Antibody design against acyl carrier protein

Target, acyl carrier protein: MFNKVVEIIIEQLGVEDKEITMETSLMKDLEADSLDAVEIIMALEDEFGIEIPDTEAENFKSIGDIVKYIEANK

Starting antibody Fv, with heavy (H:) and light (L:) chains each numbered sequentially: VH: QVQLQQSGTELMRPGASVKISCKAFGYTFTRYTINWMKQRPGQGLDWIGYIGLGNGSTTNNRKFKGKATLTVDRSSSTAYMELSSLTSEDSAVYYCARGFGKISKFLYWGQGTLVTVSA VL: DIVLTQSPTYLAVSLGQRATISCRASESVYFLDNYLLHWYQQKPGQPPKLLIYRASRLQSGIPARFSGSGSRTDFTLTINPVETDDVATYYCQQSLQTPYTFGSGTKLEIK

Co-folded model of the target and the binder:
């Protein structure tokens, strides 16, 4: 799960050679802006076949939060 | 595997109305829209409008006011566009595409529906 | 309405060379540190295919020989090197405000 989520995020942001862990922040560590975040959520929904409501997405602080949500809702 | 599948070719007479469909396969997401585009043979694309999959809210291009009506059936994840009072100027390929508000880049497109209006 | 003016209308480029396609918007398409200007490729009988979004972001699955640049009102799609598979019509599109609008298109041919 973690590896697939990271793969999608790396592709969407065009980041390479960065260490990404469950604690990595999209905004702070990967410098994603609000439009990047929206597009990442869209890509995750498409890949995993789930809906991620805005209220849930707003609470994601780290990659780990994203992974946990996807695992619980897939 | 997000997919948009459109209804088939329509051969119509002037003055009639036609309703074409765009079915979203996979998932119905409340924040996505279905956008409609018109492309006449050998010409560019005109955006007709969009409809929200979750709430049925529409935004239409003024150019198509009174011509195109957008609706959605949320239970079947199917969007519809009805073209009224058809003329030869309505002969075109019509595409649906999934969008997301202001950042509507169109990644997923239907295959297109040919509408031909002839006397 | 935001008018998108593409140039040239027709472009013939030798295999392996660089193709440059311009799109000029009648107003800035700026939004939240982004430019809401997207590029599509369309081949006959097919729907448009997204290449570049938000001016410079390469869509997943699109070859790196496609790139986009520009700011405010002036945008460029670059194909380098041009390959035979690139024979198509190219469109820019803005999503800053409704009605969303497309450029009139640039047809790329191999000479």
């Amino acid at each position: 799960m973690f590896n697939k989520v990271v793969e999608i995020i790396i592709e969407q942001l065009g980041v390479e050679d960065k260490e990404i862990t469950m604690e990595t922040s999209l905004m702070k560590d990967l410098e994603a802006d609000s439009l990047d975040a929206v597009e990442i959520i869209m890509a995750l929904e498409d890949e995993f076949g789930i809906e991620i409501p805005d209220t849930e997405a707003e609470n994601f602080k780290s990659i780990g939060d994203i992974v946990k949500y996807i695992e619980a809702n897939k | 595997q997000v997919q948009l599948q459109q209804s088939g070719t329509e051969l119509m007479r002037p003055g009639a109305s036609v309703k074409i469909s765009c079915k979203a396969f996979g998932y119905t997401f409340t924040r996505y829209t279905i956008n409609w585009m018109k492309q006449r043979p050998g010409q560019g694309l005109d955006w007709i409008g969009y409809i929200g999959l979750g709430n049925g809210s529409t935004t239409n291009n003024r150019k198509f006011k009174g011509k195109a009506t957008l609706t959605v059936d949320r239970s079947s994840s199917t969007a519809y566009m009805e073209l009224s009072s058809l003329t030869s100027e309505d002969s075109a390929v019509y595409y649906c595409a999934r969008g997301f508000g202001k950042i509507s880049k169109f990644l997923y497109w239907g295959q297109g529906t040919l509408v031909t209006v002839s006397a | 309405d935001i008018v998108l003016t593409q140039s040239p209308t027709y472009l013939a480029v030798s295999l392996g060379q660089r193709a440059t396609i311009s799109c000029r918007a009648s107003e800035s398409v700026y939004f939240l540190d982004n430019y809401l200007l997207h590029w599509y490729q369309q081949k006959p009988g097919q729907p448009p295919k997204l290449l570049i979004y938000r001016a410079s972001r390469l869509q997943s699955g699109i070859p790196a020989r496609f790139s986009g640049s520009g700011s405010r009102t002036d945008f460029t799609l670059t194909i380098n090197p041009v390959e035979t598979d690139d024979v198509a019509t190219y469109y820019c599109q803005q999503s800053l405000q409704t009605p969303y609008t497309f450029g009139s298109g640039t047809k790329l041919e191999i000479k």

All structures and effects described here come from a prediction model, and no binding was measured.

What does H:Y27→S + H:R31→N do in CDR-H1? Prediction: the pair is expected to hurt. It removes an aromatic ring and a positive charge, but neither the start nor this candidate has a reliable placement on the target, so contacts cannot explain the result.

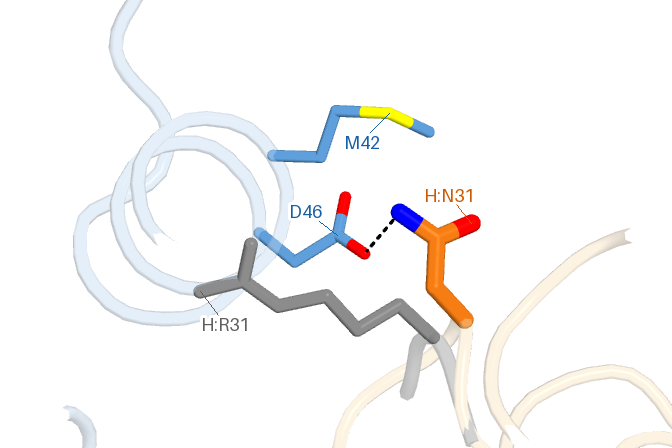
H:R31→N near target M42 and D46, with the old binder overlaid on the new pose; old side chains are gray, new ones orange and target residues blue. Here and below, any dashes link polar atoms that lie close in one sampled model; the text counts only contacts that most of the models share.

How does H:F29→T + H:R98→K fare, in CDR-H1 and CDR-H3? Prediction: computed binding goes down. One swap loses a ring and the other retains a positive charge. With the binding position still uncertain, neither can be singled out.

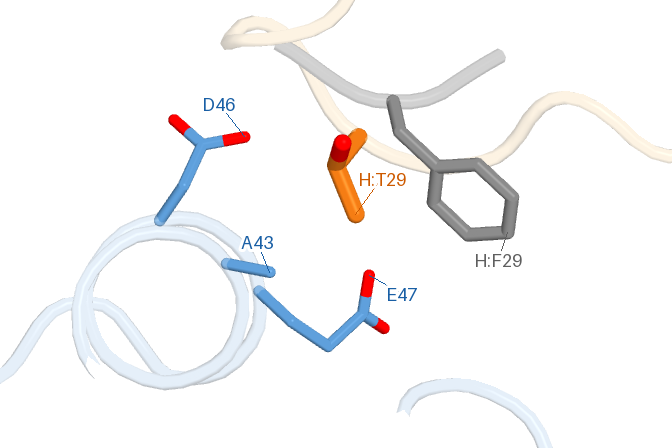
H:F29→T near target A43, D46 and E47, with the old binder overlaid on the new pose.

What about H:R31→V alone? Prediction: affinity is about unchanged, and the start remains the best design so far. Trading arginine for a small hydrophobic side chain matters little while the antibody has no settled site.

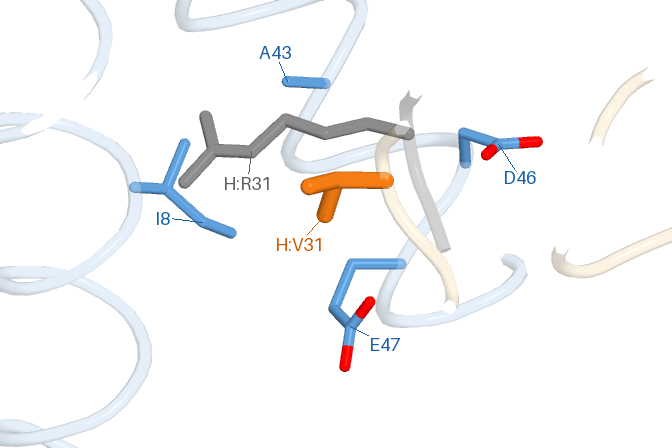
H:R31→V near target I8, A43, D46 and E47, with the old binder overlaid on the new pose.

What follows from H:R31→Y + H:K105→G? Prediction: the candidate is inferior by the score. CDR-H1 and CDR-H3 each lose a positive charge, which might be costly against an acidic target, but no dependable contacts support that reading.

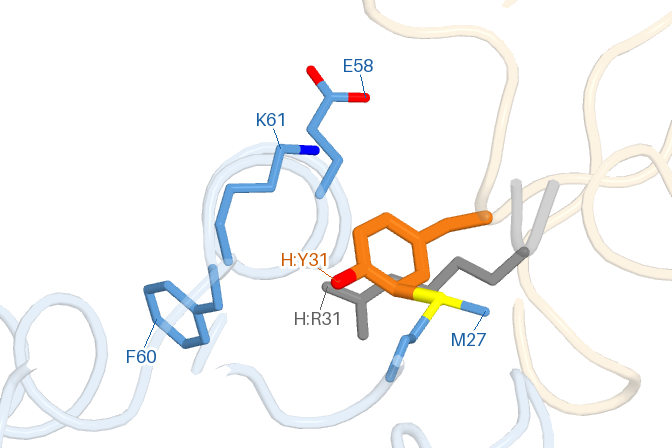
H:R31→Y near target M27, E58, F60 and K61, with the old binder overlaid on the new pose.

How do the adjacent CDR-H1 swaps H:F29→Y + H:T30→I perform? Prediction: affinity is lower. The first adds a hydroxyl and the second removes one. The model again cannot place the antibody confidently.

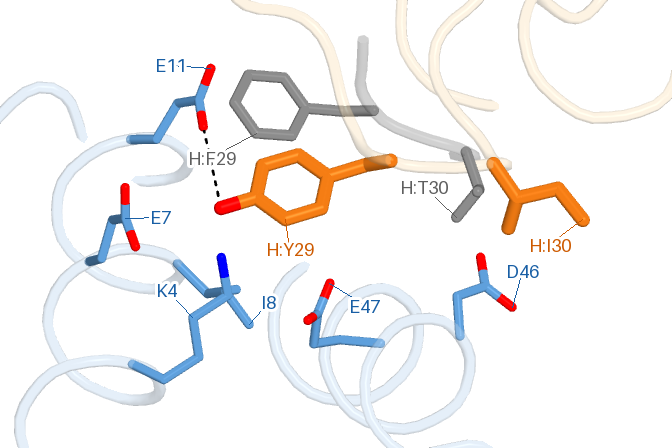
H:F29→Y + H:T30→I near target K4, E7, I8, E11, D46 and E47, with the old binder overlaid on the new pose.

What is the effect of L:R54→M in CDR-L2? Prediction: it is expected to hurt. Methionine is long and flexible like arginine but neutral, so the lost charge is a plausible cause, though the pose is too uncertain to identify a partner.

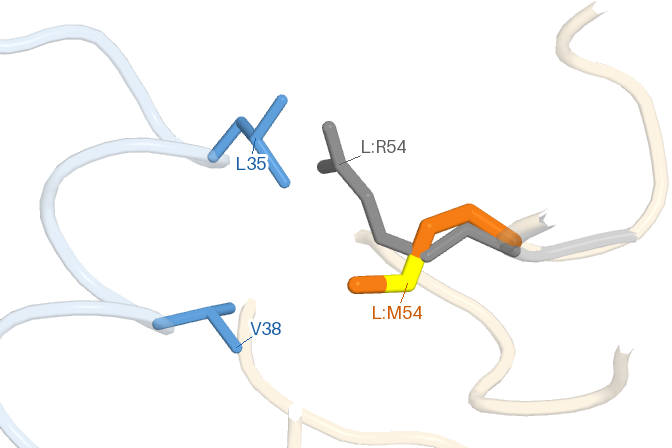
L:R54→M near target L35 and V38, with the old binder overlaid on the new pose.

Does L:Y30→S in CDR-L1 change anything? Prediction: computed binding stays about level. The ring goes, a hydroxyl remains, and the placement is still unresolved. The swap is not kept.

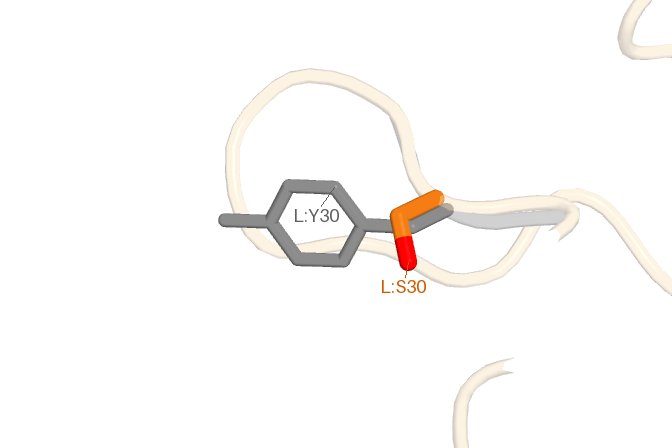
L:Y30→S, with no target residue close enough to draw.

What happens with H:Y27→R + L:L36→D? Prediction: computed binding goes down. CDR-H1 gains a positive charge and CDR-L1 a negative one, but there is no trustworthy interface in which to judge either.

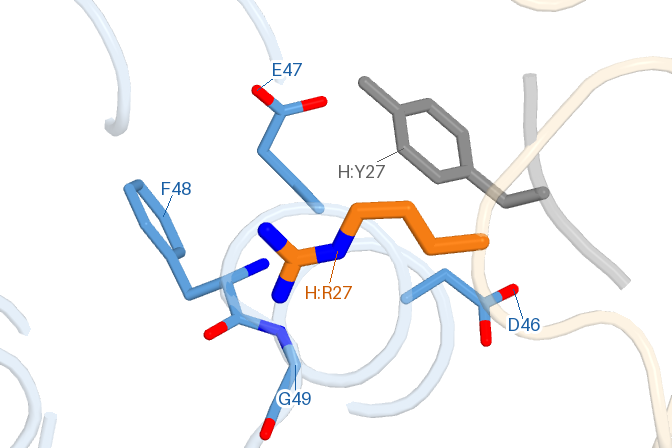
H:Y27→R near target D46, E47, F48 and G49, with the old binder overlaid on the new pose.

And L:N34→R + L:R54→S? Prediction: the candidate is inferior by the score, so the start still stands. In effect, an arginine moves from CDR-L2 to CDR-L1. The pose remains doubtful, although both candidates lacking L:R54 have fared worse.

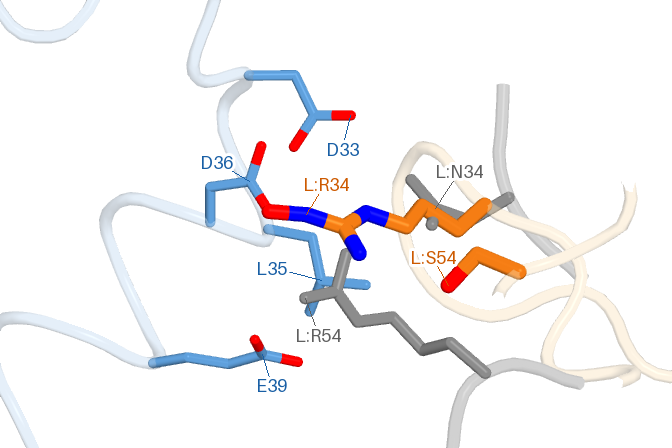
L:N34→R + L:R54→S with target D33, L35, D36 and E39.

What does L:L32→S do in CDR-L1? Prediction: affinity is higher, and this becomes the best design so far. The antibody now has a credible position, with the serine just grazing target D33 and S34. Such slight contact hardly explains the gain; a small polar residue may simply fit beside this polar patch more easily than leucine.

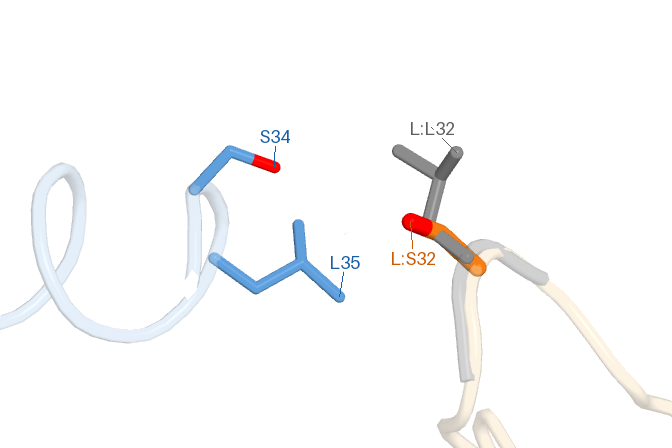
L:L32→S with target S34 and L35.

What comes of adding H:K105→Y + L:F31→Y? Prediction: the pair is expected to help, and both swaps are carried forward. In CDR-H3, lysine's salt bridge to target E39 gives way to a tyrosine that both hydrogen-bonds to E39 and packs against it, while H:I103 loses its contact there. In CDR-L1, either ring at L:31 rests on target L35. The altered hold on E39 may account for the gain, but the swaps are not tested separately.

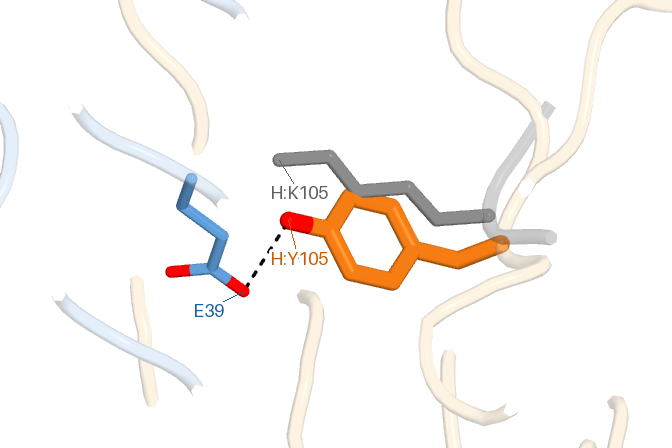
H:K105→Y with target E39.

How does H:R31→Y + H:I103→Y fare on this background? Prediction: affinity is far lower, and the antibody loses its defined position. H:R31 had formed salt bridges with target E45 and D54 and a hydrogen bond to the I52 backbone. In CDR-H3, H:I103 had lain against target L35, V38 and M42. Tyrosine cannot supply arginine's charge and may crowd isoleucine's hydrophobic site; either could be responsible.

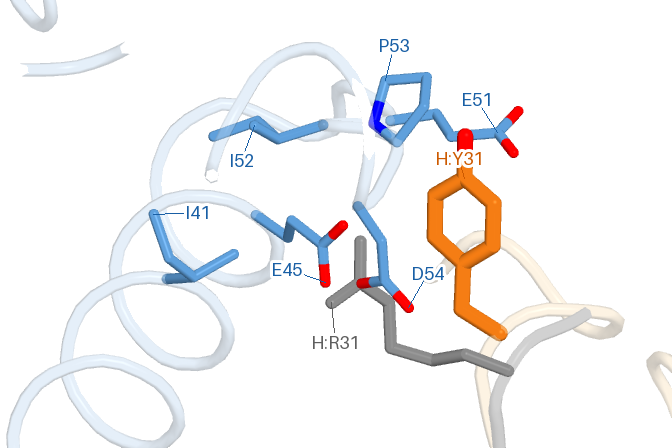
H:R31→Y near target I41, E45, I52 and D54, with the variant overlaid on the earlier design's pose.

What about L:Y53→R, in the framework beside CDR-L2? Prediction: computed binding goes up sharply, making this the best design so far. Tyrosine only packed against target E39. Arginine preserves that packing, adds a salt bridge to E39 and hydrogen-bonds to the backbone of target Q12. Its reach and charge apparently outweigh the loss of H:F29's contacts with target E45 and I50.

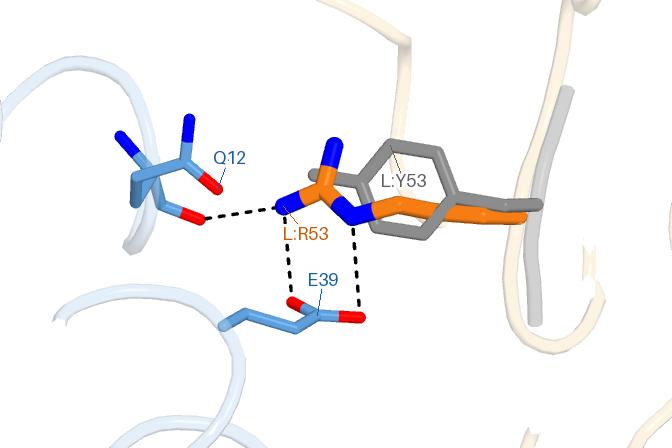
L:Y53→R with target Q12 and E39.

What if the same position takes L:R53→S? Prediction: affinity is lower, so arginine stays. Serine scarcely reaches target E39, and the salt bridge and Q12 hydrogen bond disappear. H:F29 regains its contacts with target E45 and I50 without making up the difference. Together, the three residues tried here suggest a preference for a long, positive side chain.

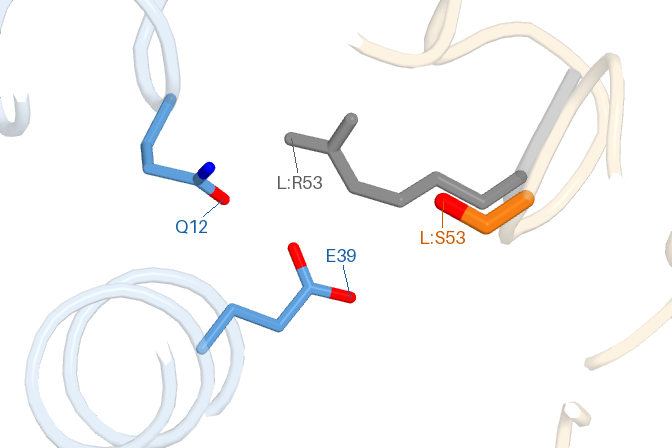
L:R53→S with target Q12 and E39.

What is the effect of H:Y32→R + L:S60→Y? Prediction: the candidate is superior by the score and becomes the best design so far. In CDR-H1, tyrosine had packed on target M42 and hydrogen-bonded to E45. Arginine still lies against M42, hydrogen-bonds to its backbone and forms salt bridges with both E45 and D46. In CDR-L2, the new tyrosine keeps serine's packing on target E11 but loses the hydrogen bond.

Elsewhere, H:I103 touches target E39 again and L:R57 gains a salt bridge to target D33. Matching the acidic pair with arginine is an appealing explanation, though neither swap is isolated.

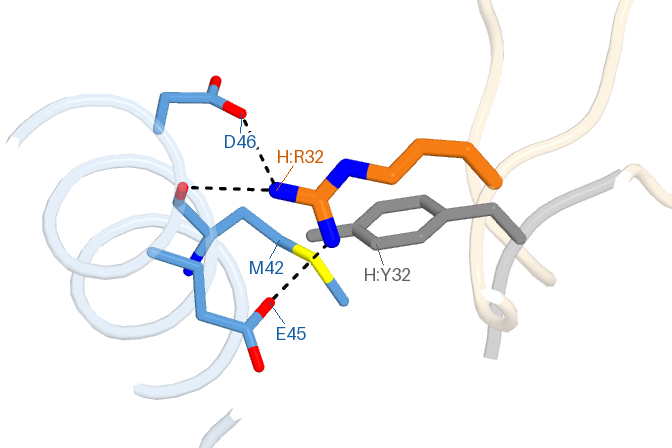
H:Y32→R with target M42, E45 and D46.

How does H:Y27→A + L:N34→S perform? Prediction: computed binding hardly moves, and the swaps are not kept. H:27 loses its contact with target G49, while L:34 gives up a hydrogen bond to target D33 and most of its contact with L35. H:R31 also loses its bond to the target I52 backbone. New contacts may compensate: H:T28 hydrogen-bonds to the backbone of target I50, H:R32 packs against E45, and L:S32 against L35.

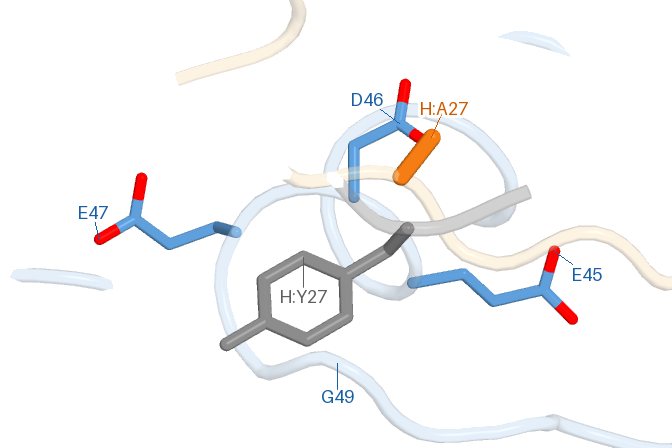
H:Y27→A with target E45, D46, E47 and G49.

What follows from H:R31→I + H:R98→W? Prediction: the pair is expected to hurt badly. Isoleucine only brushes target D54, whereas H:R31 had touched M42, formed salt bridges with E45 and D54, and bonded to the I52 backbone. Tryptophan finds no stable contact to replace the salt bridge between H:R98 and target D46.

The contact of H:V2 with target D46 and the salt bridge of L:R54 to D33 also vanish, though L:R53 gains a hydrogen bond to Q12. Removing two positive charges from an acidic patch probably drives the decline, in unknown shares.

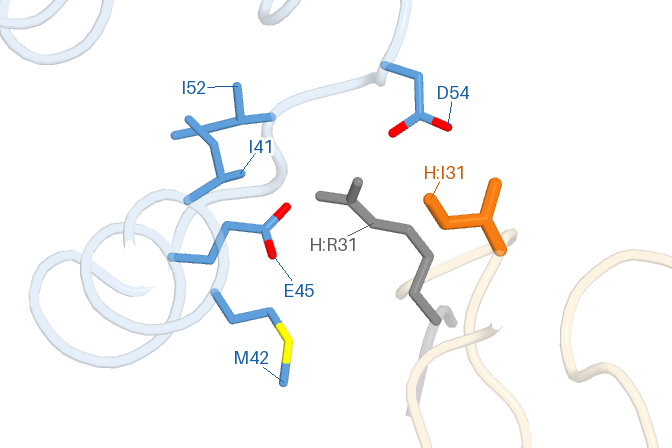
H:R31→I with target I41, M42, E45, I52 and D54.

The best design overall carries H:Y32→R + H:K105→Y + L:F31→Y + L:L32→S + L:Y53→R + L:S60→Y. Its predicted affinity is far higher than the start's, and its interface is modelled with confidence.

Final sequence: VH: QVQLQQSGTELMRPGASVKISCKAFGYTFTRRTINWMKQRPGQGLDWIGYIGLGNGSTTNNRKFKGKATLTVDRSSSTAYMELSSLTSEDSAVYYCARGFGKISYFLYWGQGTLVTVSA VL: DIVLTQSPTYLAVSLGQRATISCRASESVYYSDNYLLHWYQQKPGQPPKLLIRRASRLQYGIPARFSGSGSRTDFTLTINPVETDDVATYYCQQSLQTPYTFGSGTKLEIK

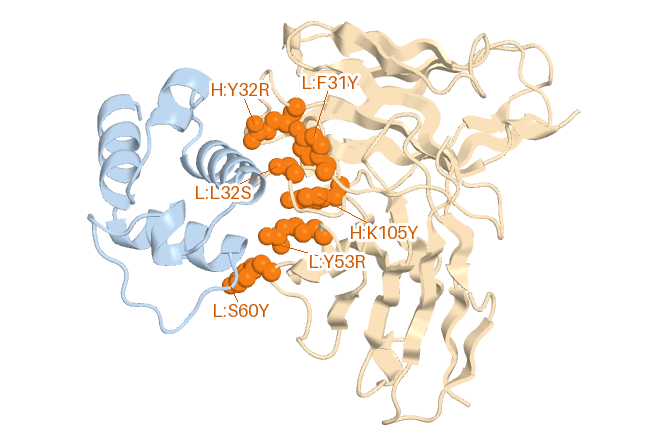
The final complex, with the target pale blue, the binder pale orange and side chains that differ from the start as orange spheres.

The predictions favor arginines facing the target's two acidic patches. H:R31, H:R32 and H:R98 cover target E45, D46 and D54, while L:R53, L:R54 and L:R57 cover target D33, D36 and E39. L:R53 has the clearest support from single swaps. Charge is not needed at every contact, since H:Y105 meets E39 with packing and a hydrogen bond.

Between these patches, the target's helix offers L35, V38 and M42 to hydrophobic and aromatic side chains: H:I103, H:F100 and L:Y31. At the edge, H:F29 rests against target E45 and G49 through E51. A small polar residue is favored over leucine at L:32, while H:27 and L:34 appear to tolerate being shortened together.

The main thing to avoid is replacing the salt-bridging arginines with neutral residues once the antibody has a defined site. A bulky ring at H:103 is also suspect, although it appears only alongside another swap.